Designing a minibinder for the flagellar protein FlgN

A phenylalanine is the only aromatic residue in this site on FlgN from Myxococcia. Around it lie helical surfaces rich in leucine and isoleucine, bordered by charged side chains. The binder has 63 residues, forming two helices and an acidic tail. All structures and binding effects described here are calculated, and none has been measured.

Target sequence, possibly one domain of the protein: MNERLFQALAIIRAIEEHSLRMREALAASDLAAASAALAERQRLVSSLVDIDTRALGTAPDQRRGPEDEISKKIKELIASGEALISSFLKARDDIREKRRQNAVAREALRSYLCQDGNSINTRVVDG

Starting binder: MSDEMEALLAEVKAEVKEVKKGGGDVGYKKLFKVLTLMAQLFKMFFDYLEKILNDDDDDDDDD

Structure prediction before any mutation:
């Protein structure tokens, strides 16, 4: 039994768990939870990369057994990462569209309110 | 977005394509590189999203 193989599998499972937490937090607009999940995920990726890959990838029998399973799981992490990239790009696009809509609405309101004077400058919104 | 973020996104996409093209013969070095690049990209994306949501400076550019 290779202890580095068990360590790698445990870290990969933890990365999967925090990736799910991050996706769920983003879907719920919970940026604090998403930030916490991201930070932990990044720590775990660093730990995974620090594992001595010579023991994982250089053995003549590595194309079968536990090493083959780790490669499969890492490819699954990469596919999950692609989905997460798409979620970030969509979130960015949604925010940009909202900012564009808000700017258009503000300009329309400003034009409406600024027809013949500055009286709207004294309007206060204390929210 | 910054030029740096767009360049990293393009690099990640290219590396993912190489992983998919390589099939079962992709070594751990490449797989770990892709994970590392994705992690860097996620941090940049999240910092960007947090900045634009928290800064609330809608009068200016995206930055």
């Amino acid at each position: 039994m290779n202890e580095r193989l068990f360590q790698a599998l445990a870290i990969i499972r933890a990365i999967e768990e925090h990736s799910l937490r991050m996706r769920e937090a983003l879907a719920a607009s919970d940026l604090a939870a998403a930030s916490a999940a991201l930070a932990e995920r990044q720590r775990l990726v660093s730990s995974l990369v620090d594992i001595d890959t010579r023991a994982l990838g250089t053995a003549p029998d590595q194309r079968r057994g536990p090493e083959d399973e780790i490669s499969k799981k890492i490819k699954e992490l990469i596919a999950s990462g692609e989905a997460l990239i798409s979620s970030f790009l969509k979130a960015r696009d949604d925010i940009r569209e909202k900012r564009r809509q808000n700017a258009v609405a503000r300009e329309a309101l400003r034009s409406y309110l600024c027809q013949d004077g500055n009286s709207i400058n004294t309007r206060v919104v204390d929210g | 977005m910054s030029d740096e973020m767009e360049a990293l996104l393009a690099e990640v996409k290219a590396e993912v394509k190489e992983v998919k093209k390589g099939g079962g013969d992709v070594g751990y070095k490449k797989l770990f590189k892709v994970l590392t690049l994705m992690a860097q990209l996620f941090k940049m994306f999240f910092d960007y999203l947090e900045k634009i949501l928290n800064d609330d400076d809608d009068d200016d550019d995206d930055d």

Each trial applies one or more mutations to the baseline, the best binder so far. Mutations always refer to the binder.

Is the target predicted to be bound less tightly after Gln40Lys and Lys43Ile? No, about equally tightly. Position 40, on the second helix, only grazes target Gln42 with either side chain. Isoleucine at 43 settles against target Leu38 and Gln42, which the lysine hardly reached, but that added contact brings no evident reward. The starting design remains the baseline.

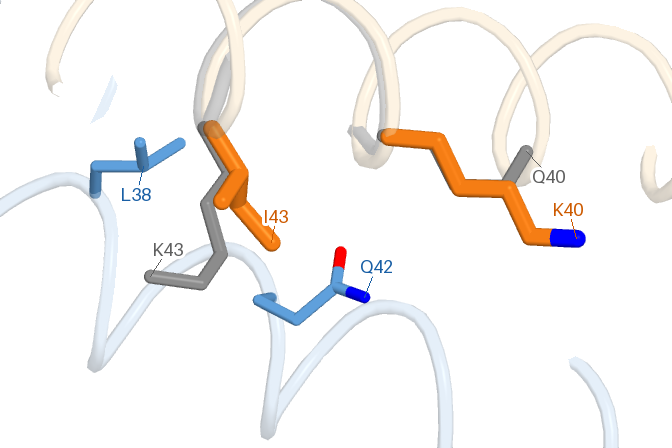
Gln40Lys and Lys43Ile beside target Leu38 and Gln42, with old side chains in gray, new ones in orange and target residues in blue. Only one of the repeated predictions is pictured each time, with dashes for its possible hydrogen bonds; the discussion ignores those that don't recur across predictions.

If the baseline acquires Tyr28Arg, which way does modelled binding move? Probably nowhere. The tyrosine, early in the second helix, lies against target Thr53, Leu56, Ile70, Ser71 and Ile74 and hydrogen-bonds to the Glu67 backbone. Arginine keeps the contacts with Ile70, Ser71 and Ile74, hydrogen-bonds to Ser71 and forms a salt bridge with target Asp52. The new polar bonds may offset the lost ring. Tyrosine stays.

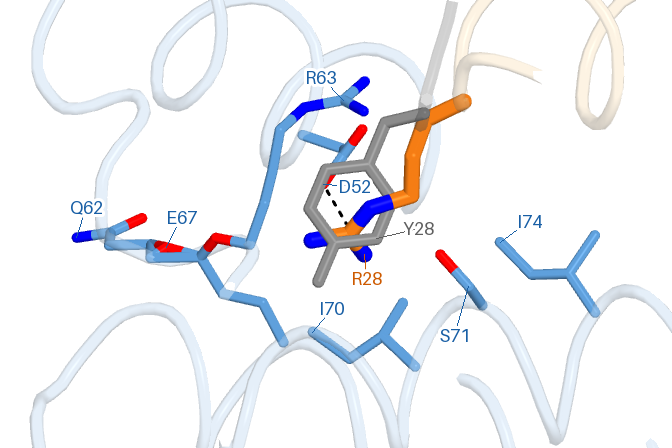
Tyr28Arg among target Asp52, Glu67, Ile70, Ser71 and Ile74.

Can Phe46Leu be regarded as beneficial for predicted engagement of the target? Yes, it is beneficial. Leucine, on the second helix, retains the ring's contacts with target Ala34, Ser35, Leu38 and Phe88 while giving up target Leu31. The contacts alone do not explain the gain, though a smaller hydrophobic side chain may fit more comfortably here. This variant becomes the baseline.

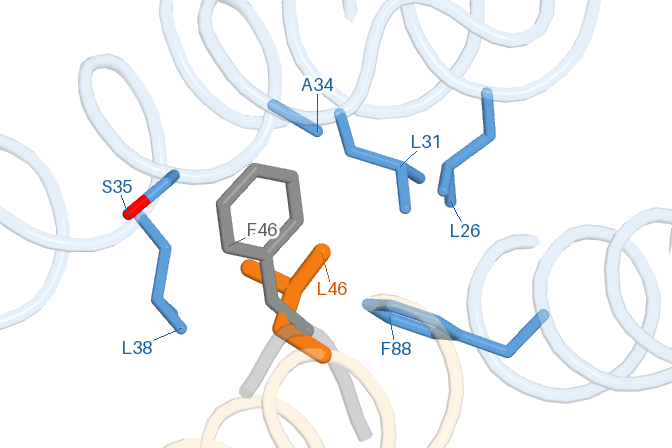
Phe46Leu with target Leu31, Ala34, Ser35, Leu38 and Phe88.

Does Met38Gln raise computed binding? It doesn't; binding is flat. Methionine reaches from the middle of the second helix to target Ile78 and Gly81. Glutamine, similar in length, touches both and adds a hydrogen bond to the Ile78 backbone, which may pay for placing a polar group there. Methionine is retained.

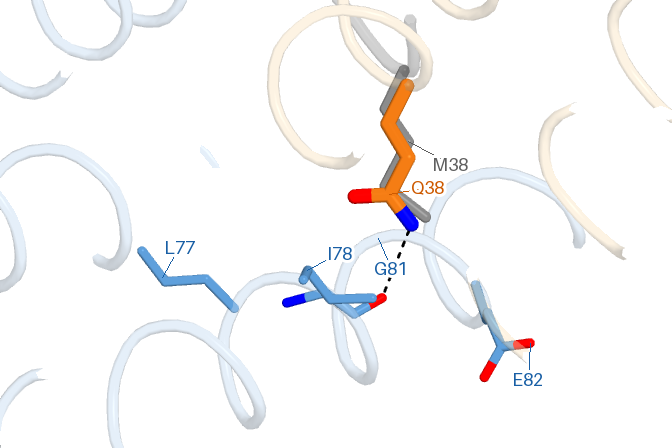
Met38Gln next to target Ile78 and Gly81.

Does the Ile52Val variant lose or gain predicted affinity relative to the baseline? It loses affinity. Isoleucine, near the end of the second helix, rests on target Ile95. Valine, one carbon smaller, loses that contact and instead meets target Arg99, with a hydrogen bond through the binder's backbone. The hydrophobic pairing seems to be worth more, and isoleucine stays.

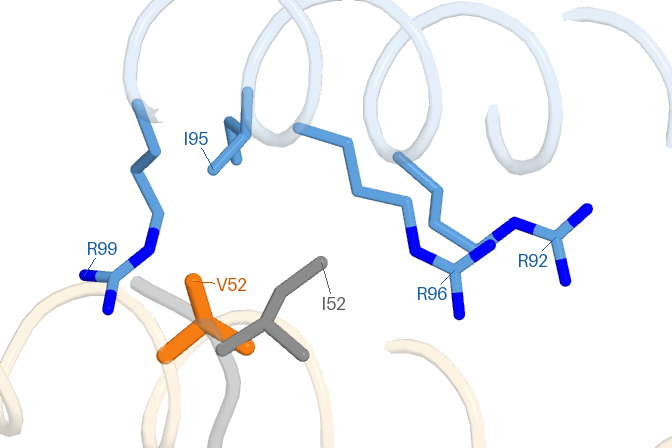
Ile52Val near target Ile95 and Arg99.

Should we expect the target to be bound less tightly after Val16Asn and Ile52Asp? Yes, far less tightly. Asparagine, on the first helix, keeps valine's contacts with target Ile78 and Glu82 and adds a hydrogen bond to Glu82. Aspartate still touches target Ile95 and forms a salt bridge with Arg99. Both put polar groups against an isoleucine, and the cost of shedding their water may outweigh the new bonds. The blame cannot be divided, and neither is kept.

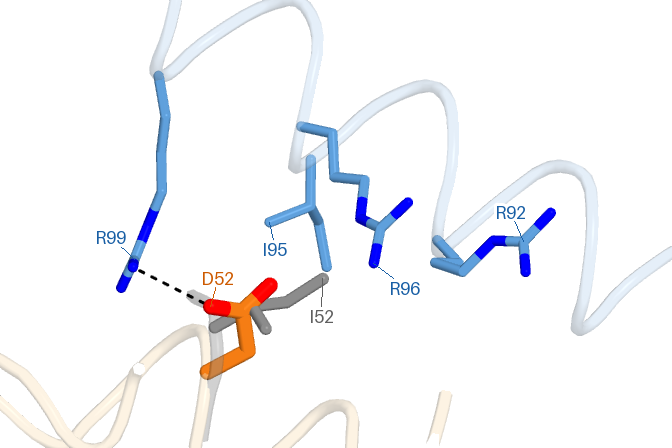
Ile52Asp with target Arg92, Ile95, Arg96 and Arg99.

Suppose the baseline takes on Tyr28Thr and Val34Tyr: where does predicted binding go? Sharply downward, most likely. Threonine hydrogen-bonds to target Asp52 but abandons the tyrosine's contacts with Leu56, Ile70, Ser71 and Ile74. At 34, the larger ring meets only target Ile78, as valine did. Nearby, binder Gly23 and Leu31 both lose hold of target Lys75. A vacancy at 28 or crowding at 34 could be responsible, and both mutations are dropped.

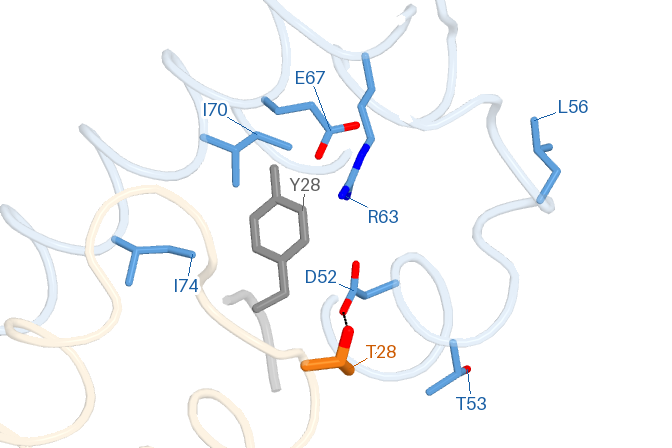
Tyr28Thr amid target Asp52, Leu56, Ile70 and Ile74.

Do Phe45Leu and Leu46Phe count as beneficial for modelled engagement? No, together they are inconsequential. Leucine at 45 holds target Phe88 but lets go of Leu89. The restored ring at 46 regains target Leu31, while binder Leu49 loses target Leu31 and Ile95. Since leucine at 46 was favored earlier, the two mutations may compensate for each other in this shared space. The baseline is unchanged.

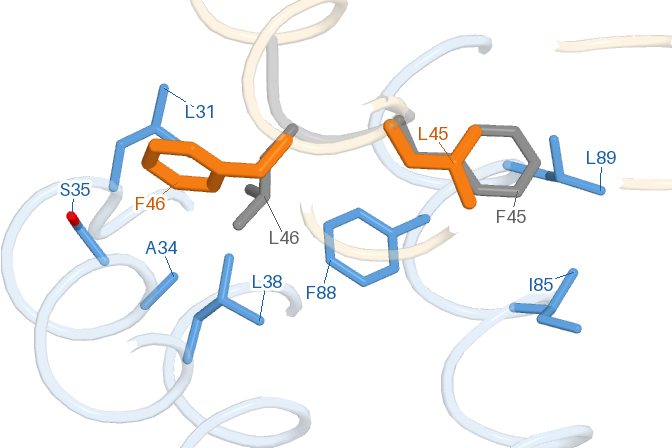
Phe45Leu and Leu46Phe around target Leu31, Leu38, Phe88 and Leu89.

Do Glu50Thr and Ile52Thr raise predicted binding? They don't; they lower it. Position 50 only brushes target Leu31, before and after. Threonine at 52 behaves like valine, trading target Ile95 for Arg99, and that resemblance makes it the likelier culprit. A new salt bridge from binder Asp60 to target Arg106 does not rescue the pair, which is discarded.

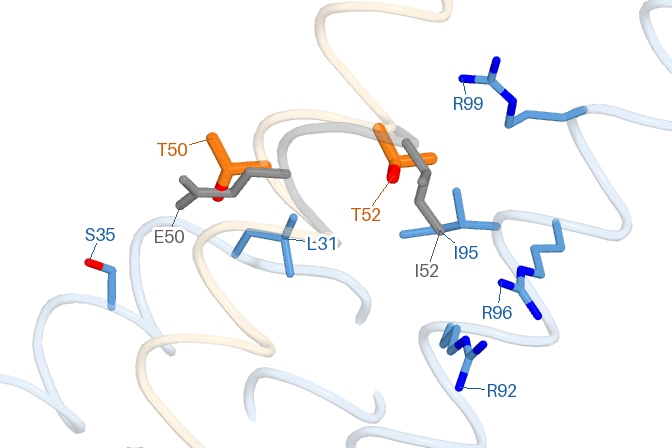
Glu50Thr and Ile52Thr with target Leu31, Ile95 and Arg99.

Is affinity expected to be lost or gained with Phe42Ile and Leu53Ser? A great deal is lost. The ring at 42, central to the second helix, spans target Met22, Leu38, Gly81, Leu84, Ile85 and Phe88, whereas isoleucine reaches only Leu38, Leu84 and Phe88. Serine at 53 also withdraws from target Leu31. An underfilled pocket at 42 is a plausible cause, though this trial cannot separate the mutations. Neither is adopted.

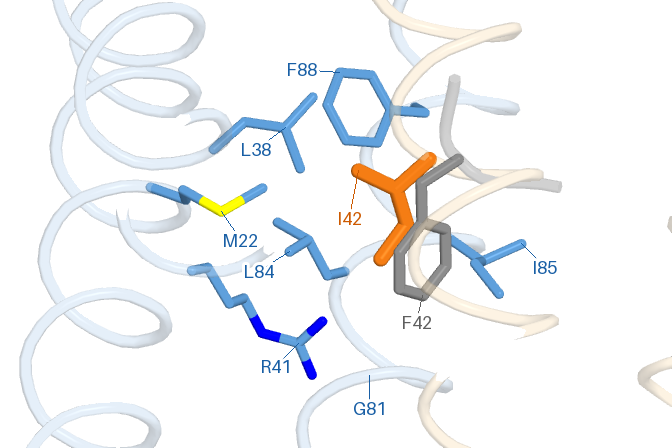
Phe42Ile among target Met22, Leu38, Gly81, Leu84, Ile85 and Phe88.

Will the modelled grip on the target be looser after Leu31Phe and Leu35Tyr? Yes, looser. Phenylalanine leaves target Ser71 and Lys75 for Val45, Leu48, Leu77 and Ile78, keeping Ile74. Tyrosine leaves target Ile74 for Arg41, Val45, Leu77 and Ile78, and hydrogen-bonds to the Leu77 backbone. The whole binder shifts, and its Phe32 loses target Leu48, suggesting that the two rings are too bulky together. Both leucines stay.

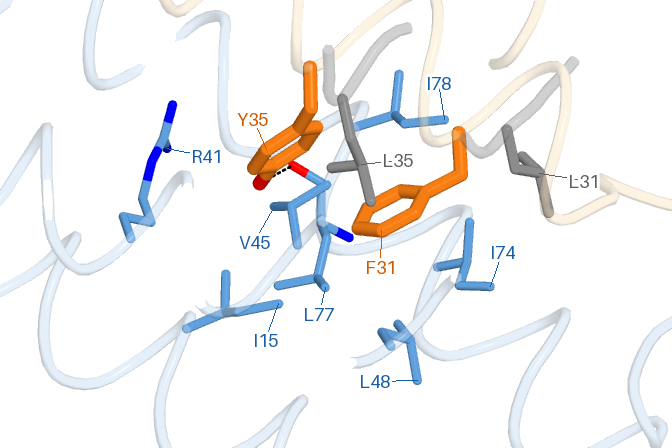
Leu31Phe and Leu35Tyr against target Arg41, Val45, Leu48, Ile74, Leu77 and Ile78.

Were the baseline to acquire Met38Val, which direction would computed binding take? Steeply downward, most likely. Valine makes no lasting contact where methionine touched target Ile78 and Gly81, and binder Phe42 also loses Gly81. As glutamine was tolerated, this position appears to need reach more than hydrophobicity. Valine's branching close to the backbone also suits a helix less well. Methionine remains.

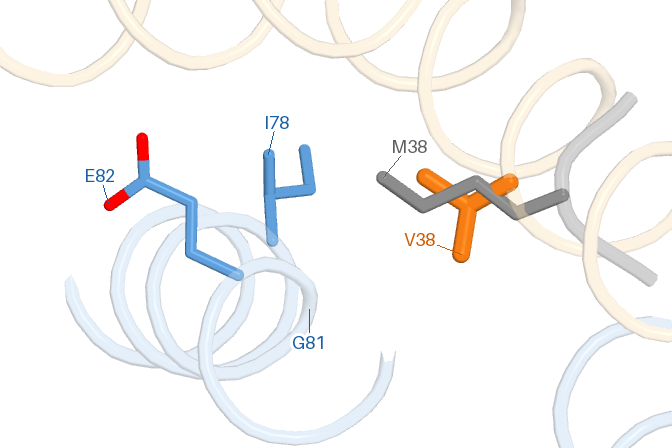
Met38Val facing target Ile78, Gly81 and Glu82.

Is Asp57Glu predicted to benefit engagement of the target? No, it is inconsequential. This tail position has no persistent target contact with either acid, and the charge is the same. Neighboring binder Asp56 comes to touch target Arg99, to no apparent effect. The mutation is not carried forward.

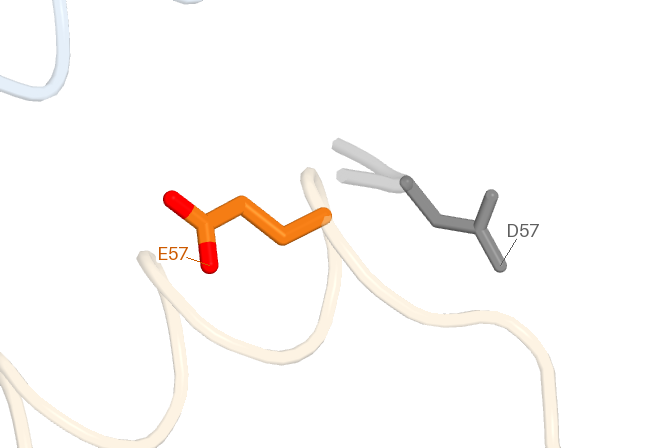
Asp57Glu, with the old binder overlaid on the new pose and no target residue close enough to draw.

Do Tyr28Phe and Leu31Ile raise modelled binding? They don't; it falls. Without the hydroxyl, the ring at 28 keeps target Leu56, Ile70 and Ile74 but exchanges Ser71 for Asp52. Isoleucine at 31 keeps target Ile74 and swaps Ser71 and Lys75 for Ile78, while binder Leu35 loses Ile74. Either conservative mutation could be disturbing a close fit, and both are set aside.

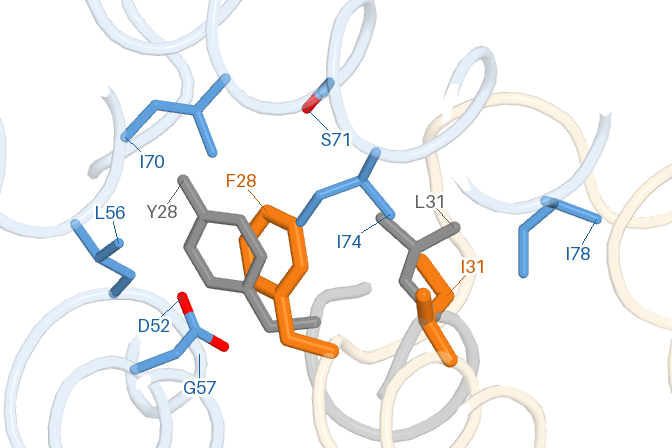
Tyr28Phe and Leu31Ile with target Asp52, Leu56, Ile70, Ser71, Ile74 and Ile78.

Does the Leu35Met variant lose or gain computed affinity? Neither. Leucine touches target Ile74, while the longer, flexible methionine extends to target Ile15, Val45, Leu77 and Ile78 instead. There is evidently room for it, but the wider contact does not translate into a predicted gain. Leucine is kept.

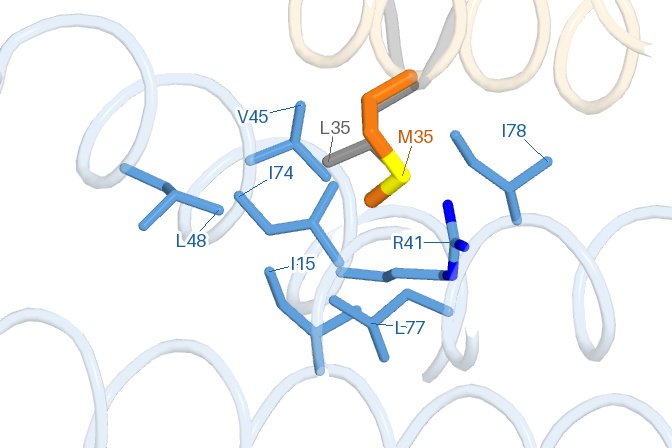
Leu35Met among target Ile15, Val45, Ile74, Leu77 and Ile78.

Is the target expected to be held less tightly after Phe45Leu and Leu49Ser? Yes, less tightly. Position 45 again gives up target Leu89. Leucine at 49 nestles among target Leu31, Phe88, Ala91, Arg92 and Ile95, of which the small, polar serine retains only Leu31. Serine is the stronger suspect, since Phe45Leu was tolerated before, albeit with a different partner. The baseline stands.

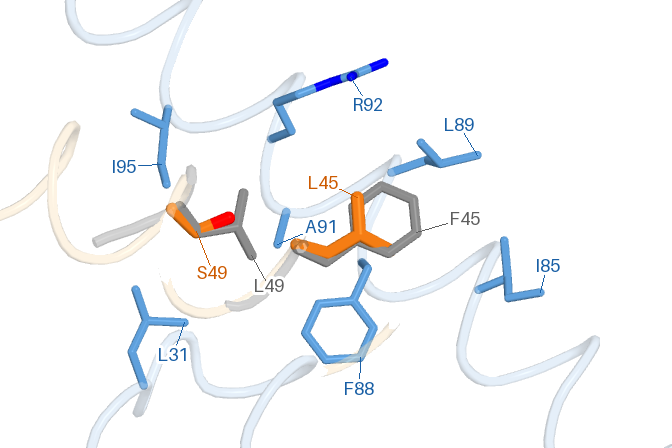
Phe45Leu and Leu49Ser beside target Leu31, Phe88, Leu89, Ala91, Arg92 and Ile95.

If Leu9Tyr and Phe42Ile enter the baseline, which way does predicted binding move? Downward, most likely. Tyrosine on the first helix lies against target Ile85 and Leu89, where the baseline's leucine only skims Ile85. Isoleucine at 42 again loses target Met22 and Gly81. Both pairs containing Phe42Ile fare worse, which points to the ring's importance without isolating it. Neither mutation is retained.

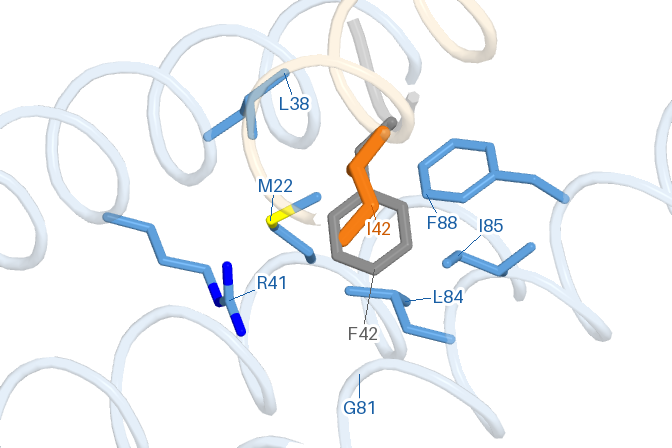
Phe42Ile with target Met22, Leu38, Gly81, Leu84, Ile85 and Phe88.

Can Gly24Lys and Leu53Glu be regarded as beneficial for computed engagement? Yes, they are beneficial. In the loop between the helices, glycine only grazes target Lys75, and lysine adds fleeting contacts with Arg63, Gly65 and Glu67. Glutamate at 53 keeps leucine's contact with target Leu31. Elsewhere, binder Phe42 gains target Arg41, and binder Asp56 forms a salt bridge with target Arg99. These indirect changes may help, but neither mutation can be credited alone. Both join the baseline.

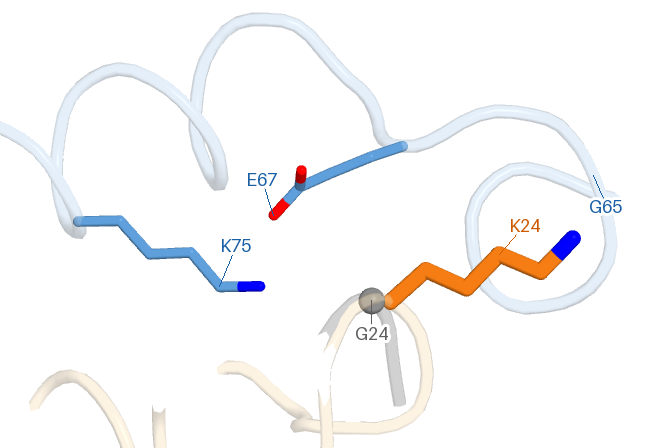
Gly24Lys near target Gly65, Glu67 and Lys75.

The best design overall carries Gly24Lys, Phe46Leu and Leu53Glu. It is predicted to bind far better than the starting design, with a confidently modelled interface.

Final binder: MSDEMEALLAEVKAEVKEVKKGGKDVGYKKLFKVLTLMAQLFKMFLDYLEKIENDDDDDDDDD

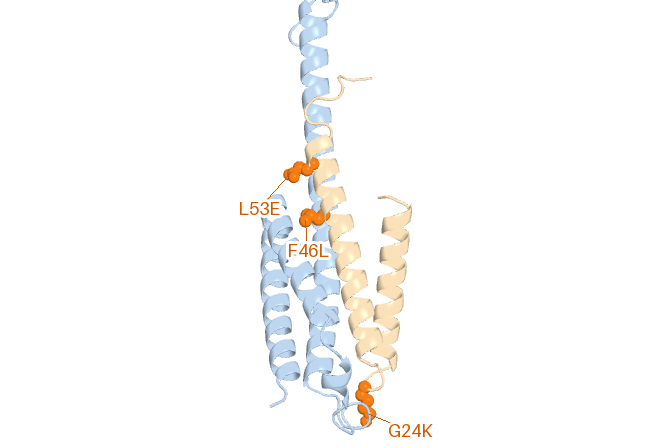
The final complex, with the target in pale blue, the binder in pale orange and side chains that differ from the start as orange spheres.

What does this target want from a binder? The predictions favor a closely fitted, mostly hydrophobic face along the second helix. Around target Phe88, they favor an aromatic ring at binder position 42 and leucines at 46 and 49, with isoleucine at 52 to cover target Ile95. Position 38 needs a long side chain, methionine or glutamine, that reaches target Ile78 and Gly81.

Near target Ile74, the models accept tyrosine or arginine at binder position 28 and leucine or methionine at 35, alongside Leu31 and the untested Phe32. Charge is best placed at the margins, as with the binder's Lys24 and Glu53 together, and the salt bridges from binder Lys20 to target Glu82 and binder Asp56 to target Arg99.

The predictions argue against shortening the central side chains, introducing rings at both 31 and 35, and putting polar residues at both 16 and 52. Extra contacts or hydrogen bonds alone are no assurance of better predicted binding.